# Mutations in a minibinder against Megamonas funiformis Cas6

A phenylalanine at the end of a glycine-rich loop marks this site on the CRISPR-associated Cas6 C-terminal domain-containing protein of Megamonas funiformis. Its designed partner is a 63-residue minibinder. All structures and effects below are computed predictions, not measurements, and real binding may differ.

Target sequence: MPRKIIEFIYTLTPMIIKAENGYWKNCMSQEEFEQRFIINLTKKINNFKGDINDKDEINIEKFYSTIEFLNKTPVPMKYKNIKLLGDKVRLAVLDDEKSQEMAYLSLGVGLGEMNSRGAGFVNYRWL

Starting binder: QKITLEEFKNLPNKSPSAVGYYLFQLYEDGELSEESIEKLKKIVGDEEIFDIALKFFKKDFLN

Predicted structure:
Amino acid sequence: MPRKIIEFIYTLTPMIIKAENGYWKNCMSQEEFEQRFIINLTKKINNFKGDINDKDEINIEKFYSTIEFLNKTPVPMKYKNIKLLGDKVRLAVLDDEKSQEMAYLSLGVGLGEMNSRGAGFVNYRWL
Amino acid sequence: QKITLEEFKNLPNKSPSAVGYYLFQLYEDGELSEESIEKLKKIVGDEEIFDIALKFFKKDFLN
Repeated sequence: MPRKIIEFIYTLTPMIIKAENGYWKNCMSQEEFEQRFIINLTKKINNFKGDINDKDEINIEKFYSTIEFLNKTPVPMKYKNIKLLGDKVRLAVLDDEKSQEMAYLSLGVGLGEMNSRGAGFVNYRWL
Repeated sequence: QKITLEEFKNLPNKSPSAVGYYLFQLYEDGELSEESIEKLKKIVGDEEIFDIALKFFKKDFLN
């Protein structure tokens, strides 16, 4: 029986990585942005694992080969009296077993910050 | 930005995050109820996915 492989994860709503006074490109490199993205995802996944009494914490590593920004300009999202700027992204997921596990976990928690306000909801496509 | 029910039904997959997004829309519109939750559960079909999505939604919004 062939095993289904997640090929892409893509945002349905903008992904937010908060940057001081604006959009992340104004103050960080893409390498720094991706580090923030991975750190955020690790925290959310381990918090979820704690909620279900799974003591096996995981350190998320870069589980994708590319991150594609589908937006030409920052995507606004309103939050209370302010406008946050985010991105629409598609991740090309690596096909090894560890990367697939990390991708699967991300489908539960969403990407980036402010998920409780509608940011960073995702879907996926099988290979 | 909202996704319509028809667009949601036509998603190629219904990840827990995608289901959670639709639950969030119902909540924001004041349409979240036992009835709307059951209707969405039937549309999703996969009880494991729906239970995961609802668990994350309750944690994020209902504390």

That phenylalanine, target F121, meets Y21 and F24 of binder helix 2. Binder N13, S15, S17 and A18 hydrogen-bond along the target strand running from V122 to W126. On binder helix 4, F56 rests against target F48, G108 and V109, and K59 forms a salt bridge with target D51. Each step is compared with the parent sequence, the best design up to that point.

## Step 1: P16F, G20F, F24A

Together, P16F, G20F and F24A are predicted to weaken binding. In the parent, these helix 2 residues meet target L107, the edge of F121 and the R117 loop, respectively. The variant has no reliable pose, so crowding by the new rings is only a possibility.

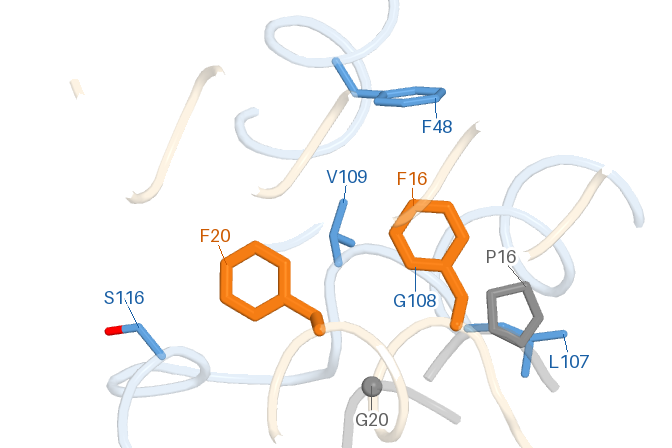
P16F and G20F near target F48, L107 and G108, with old side chains gray, new ones orange and target residues blue. Each close-up shows one of several predicted models, with close polar atoms joined by dashes; only those that persist from model to model count as bonds in the text.

## Step 2: S17Q, K55E, F56L

The S17Q, K55E, F56L variant is predicted to bind worse and cannot be placed confidently. Glutamine may be too long where S17 bonds to the backbone of target L107 and V122. E55 would also bring a like charge near target D51, and L56 alters the packing against F48.

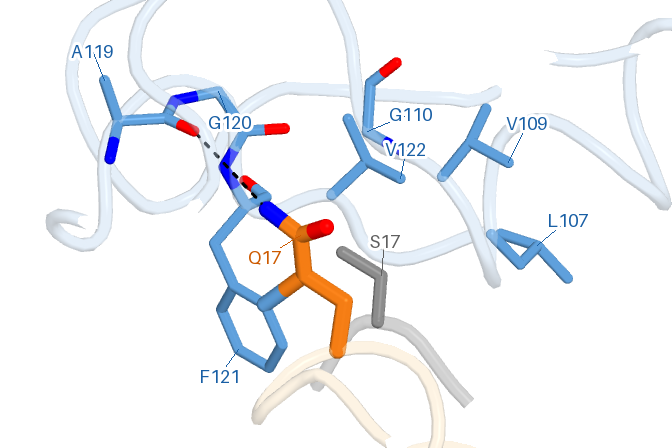
S17Q among target L107, F121 and V122.

## Step 3: S17L, F56H, D60P

Combining S17L, F56H and D60P is predicted to impair binding, and the pose becomes uncertain. Leucine removes the hydroxyl beside target V122, histidine adds polarity near target F48, and proline may distort helix 4 near target S116.

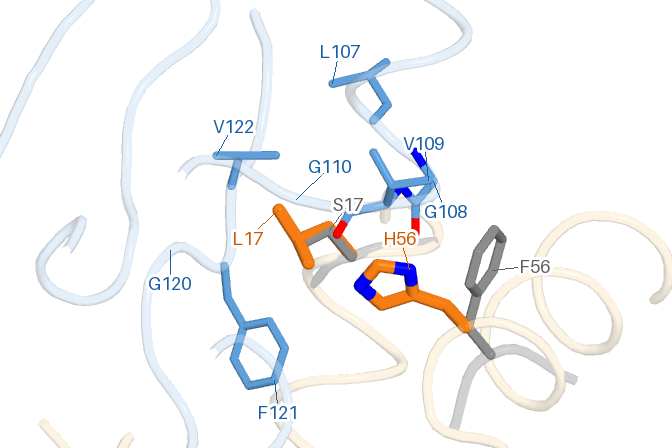
S17L and F56H laid onto the parent pose, near target L107, G108 and V122.

## Step 4: N13E, A18F, Y21K

N13E with A18F and Y21K is predicted to be harmful. Binder N13 and A18 bond to the target strand, while Y21 covers target T13 and F121. With no dependable model of the variant, the cause is unresolved.

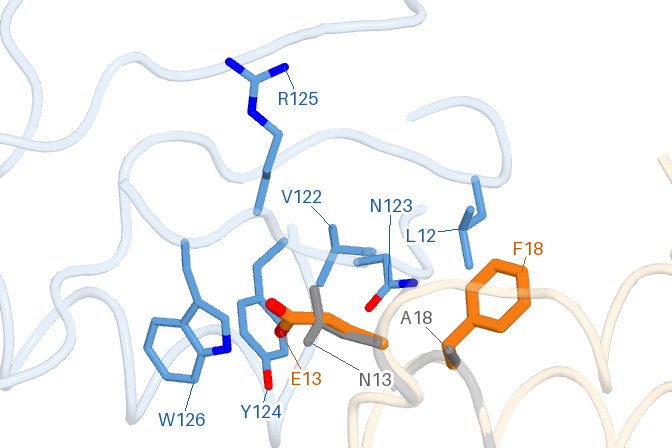
N13E and A18F laid onto the parent pose, beside target L12 and V122 to W126.

## Step 5: Y21N, F56L, F61Y

Binding is predicted to weaken with Y21N, F56L and F61Y. No clear pose emerges. Losing the Y21 ring from target F121 could matter, but so could the changes facing target F48 and S116.

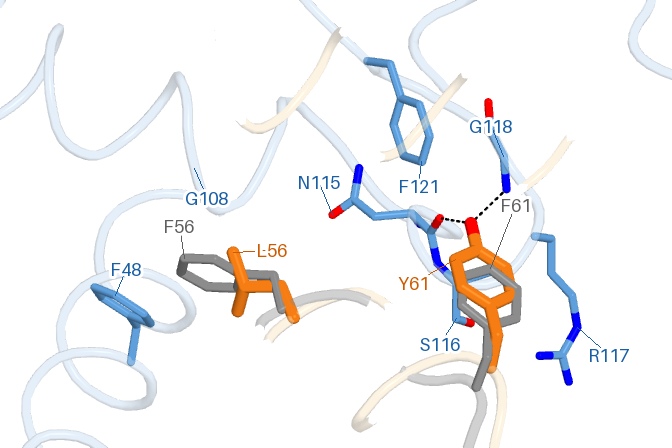
F61Y and F56L with target F48, G108 and S116.

## Step 6: N13Q

N13Q is predicted to be harmless, leaving binding about the same. The longer loop residue keeps the backbone bond to target N123 and the bond to W126, loses the bond to the Y124 backbone and adds packing on W126. The parent sequence is retained.

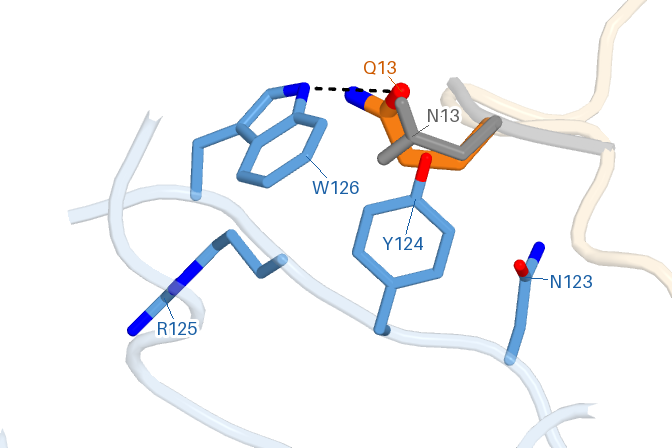
N13Q beside target N123, Y124 and W126.

## Step 7: S17I

On its own, S17I is predicted to impair binding. Serine lies against the backbone of target L107 and V122, whereas the isoleucine variant finds no convincing pose. A branched, nonpolar group probably neither fits this space nor replaces the hydroxyl's bonding.

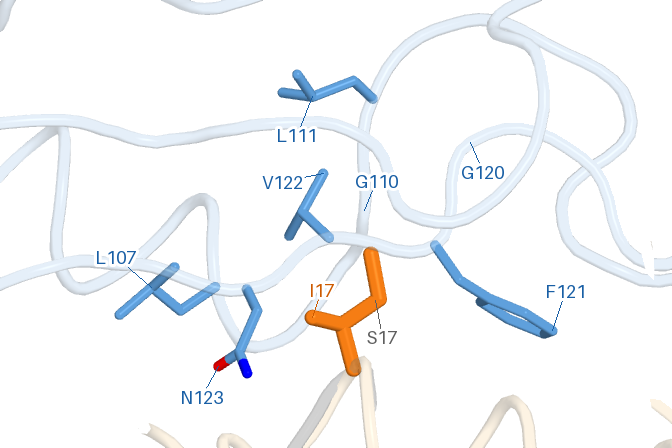
S17I laid onto the parent pose, among target L107, F121 and V122.

## Step 8: S15R

S15R is predicted to weaken binding. This loop serine sits between target L107 and Y124 and bonds to V122 and N123. Arginine is plausibly too large, although its contacts cannot be modelled reliably.

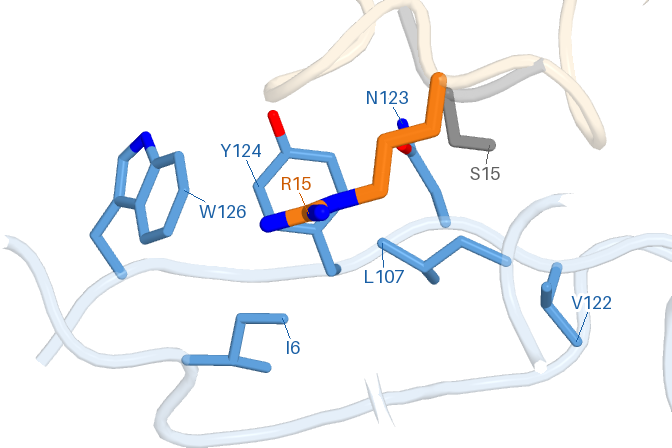
S15R laid onto the parent pose, near target L107, V122 and Y124.

## Step 9: Y21S, F24K, D60Q

A binder carrying Y21S, F24K and D60Q is predicted to bind worse, and its placement is doubtful. Polar groups replace the rings on target F121, which likely costs hydrophobic packing. The effect of Q60, near target S116, cannot be separated.

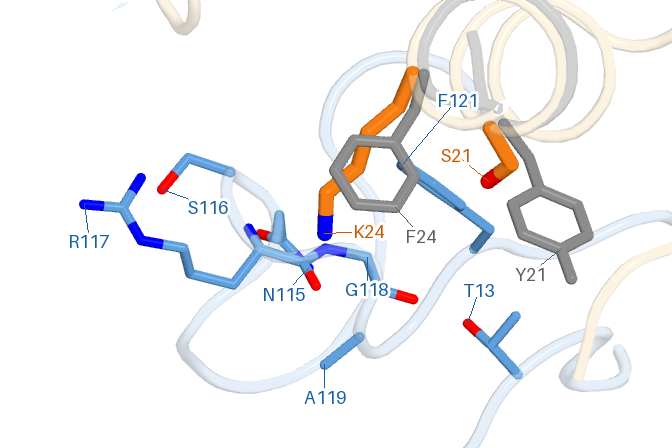
F24K and Y21S laid onto the parent pose, by target T13, R117 and F121.

## Step 10: K14Y, S15F, K55S

K14Y, S15F and K55S are jointly predicted to be harmful. The parent's lysines only graze the target, K14 at N123 and K55 at D51 and I52. Bulk at position 15 is again a suspect, but no trustworthy pose confirms it.

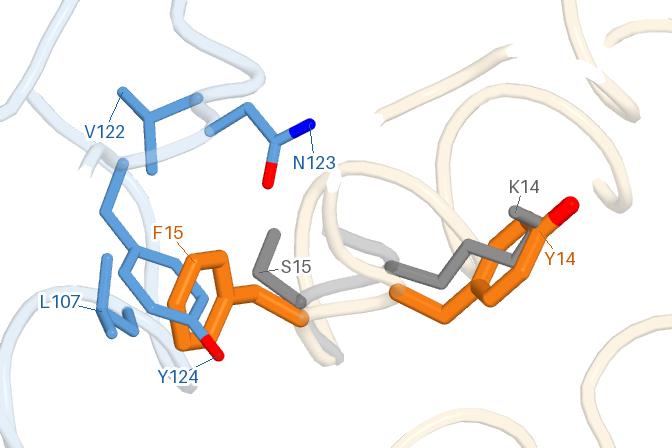
S15F and K14Y laid onto the parent pose, near target L107, N123 and Y124.

## Step 11: A18R

A18R is predicted to impair binding and leaves the pose unsettled. The backbone of A18, early in helix 2, bonds to that of target V122, a close approach that arginine may obstruct.

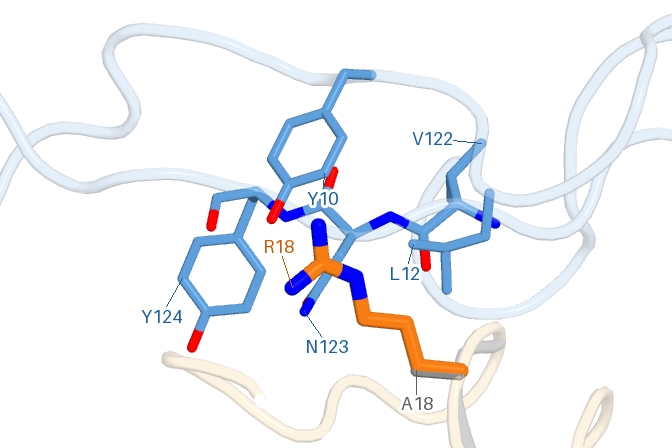
A18R laid onto the parent pose, beside target Y10, L12 and V122.

## Step 12: N13M, K55F, K59L

With N13M, K55F and K59L, the design is predicted to bind worse. Methionine lacks the amide suited to target Y124 and W126, and losing both lysines removes positive charge near target D51, including the salt bridge. The new contacts are uncertain.

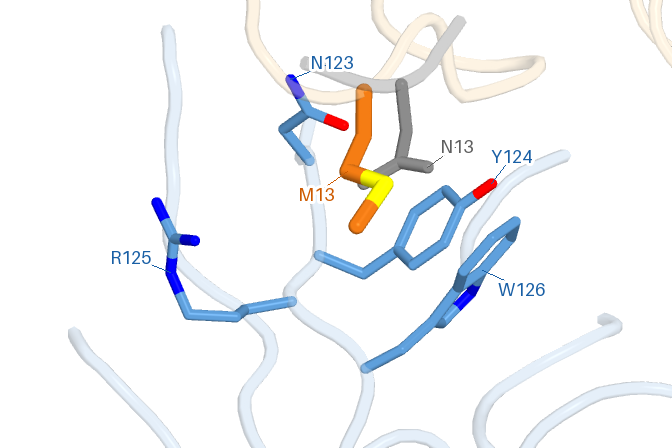
N13M next to target N123, Y124 and W126.

## Step 13: D60E

D60E is predicted to leave binding roughly unchanged. D60 touches target S116, and glutamate preserves its charge, but the variant lacks a confident placement, so this tolerance is tentative. It is not carried forward.

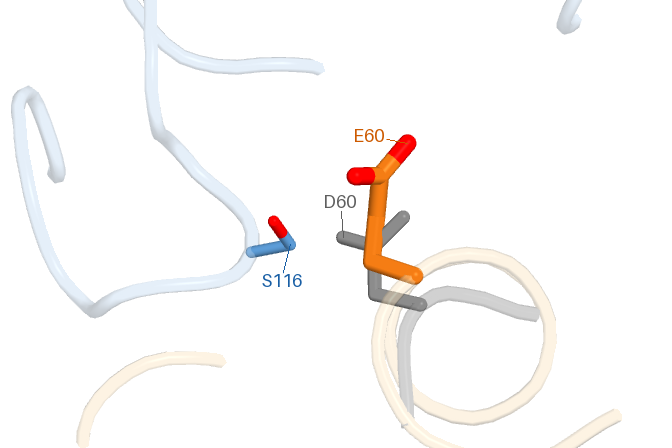
D60E beside target S116.

## Step 14: P16L, Y21L, K55I

P16L, Y21L and K55I are predicted to weaken binding. They put aliphatic groups where the parent meets target L107, F121 and I52, respectively. No firm pose is available to explain the loss.

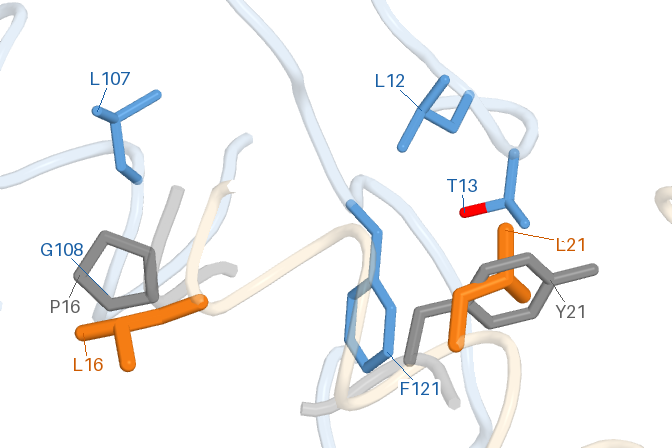
Y21L and P16L near target T13, L107 and F121.

## Step 15: N13Q, G20Q, I52F

Together, N13Q, G20Q and I52F are predicted to improve binding, and the variant becomes the parent sequence. Where glycine hardly reaches target F121, Q20 lies against the ring and bonds to the G108 backbone. On helix 4, F52 covers target F48, Y104 and G108, whereas binder I52 makes no lasting contact. Q13 stays on target N123 and Y124.

The backbone bonds from S15 to target N123 and from A18 to V122 are lost. Since N13Q alone is neutral, the gain probably comes from position 20, position 52 or both.

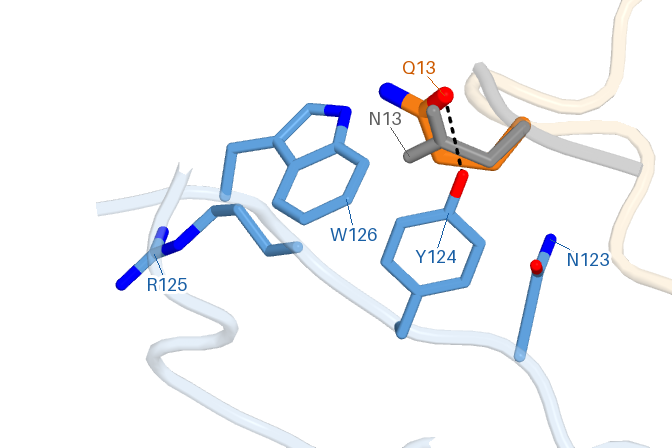
N13Q against target N123, Y124 and W126.

## Step 16: F56I

F56I is predicted to strengthen binding greatly and is carried forward. Isoleucine keeps contact with target F48 and G108 while giving up V109. Binder F52 now reaches target L105, and K55 settles on target I52. The smaller side chain may let helix 4 seat more closely now that F52 occupies the same patch.

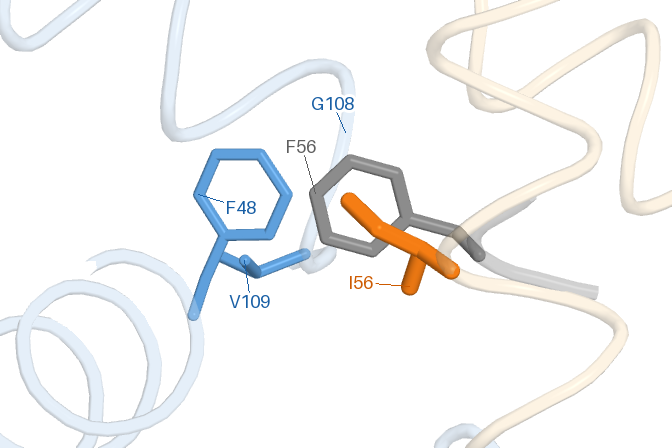
F56I facing target F48, G108 and V109.

## Step 17: P12E, Q20E, E48D

The combination P12E, Q20E and E48D is predicted to be harmful and is dropped. In the binder loop, E12 gains a hydrogen bond to target Y10 and a salt bridge to R125, while D48 loses a marginal contact with target Y104. E20 loses the bond to target G108 and most packing on F121, and binder F24 also leaves that ring. A carboxylate cannot donate a hydrogen bond as glutamine does, which may outweigh the new salt bridge.

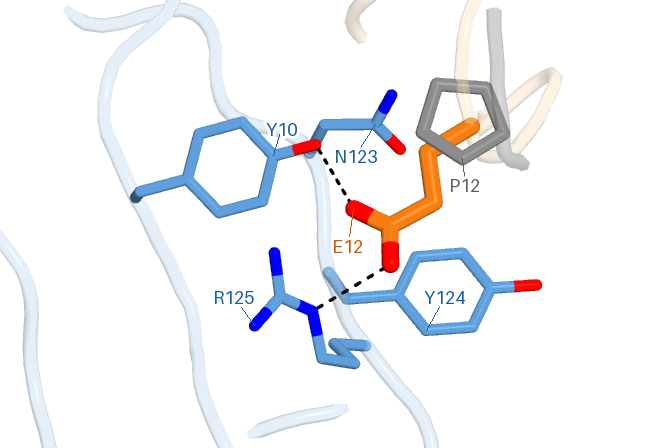
P12E with target Y10, N123 and R125.

## Step 18: Q13H, Y21W, D60K

The Q13H, Y21W, D60K variant is predicted to bind worse, so the parent stands. H13 adds packing on target W126, W21 keeps the tyrosine's partners, and K60 reaches target V109 and N115. These contacts do not explain the decline, though binder F52 loses target L105 and F61 loses N115.

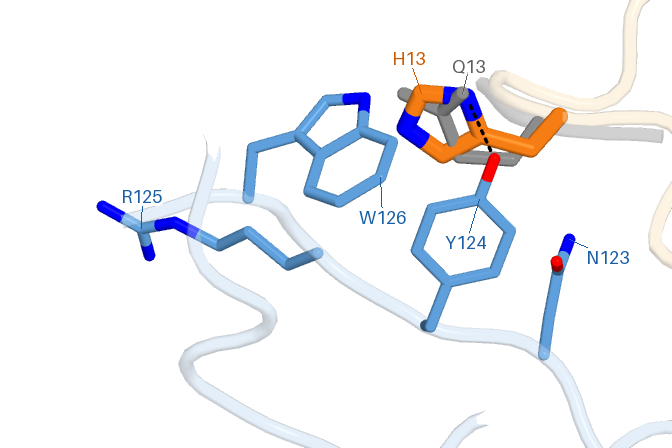
Q13H alongside target N123, Y124 and W126.

## Step 19: F24M, K55F, F61I

F24M with K55F and F61I is predicted to be helpful, and all are kept. M24 retains target R117, G118 and F121. F55 spreads over target F48, D51 and I52, where lysine packs only on I52. This broader nonpolar contact may offset the looser fit of I61 on target N115, S116 and F121, and the approach of binder D60 to the like-charged target D51. No mutation is isolated here.

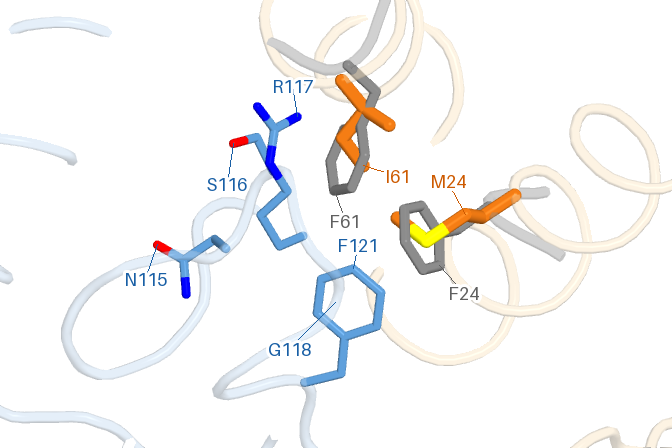
F24M and F61I by target N115 to G118 and F121.

## The final design and what the target favors

The best design carries N13Q, G20Q, F24M, I52F, K55F, F56I and F61I. It is predicted to bind far better than the start, with a confidently modelled interface.

Final binder: QKITLEEFKNLPQKSPSAVQYYLMQLYEDGELSEESIEKLKKIVGDEEIFDFALFIFKKDILN

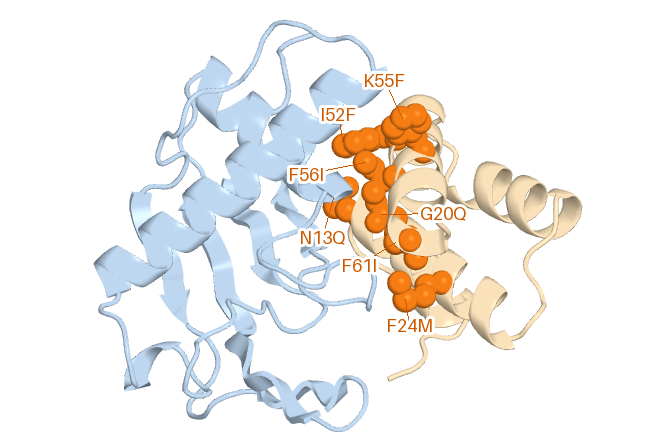
The final complex, with the target pale blue, the binder pale orange and side chains that differ from the start as orange spheres.

Along the target strand, the predictions favor small residues at binder positions 15, 17 and 18, where serine, serine and alanine outperform every larger replacement tried. Position 13 accepts asparagine or glutamine. Around target F121, they favor a neutral hydrogen-bond donor at 20, tyrosine at 21 and a hydrophobic group at 24, although this evidence comes from combined mutations.

Around target F48, the favored arrangement has aromatic rings at binder positions 52 and 55 and isoleucine at 56, the clearest single gain, with K59 still paired to target D51. The predictions argue most directly against bulk beside the strand, and more tentatively against an acid at 20 or polar replacements for the packing at 21 and 24.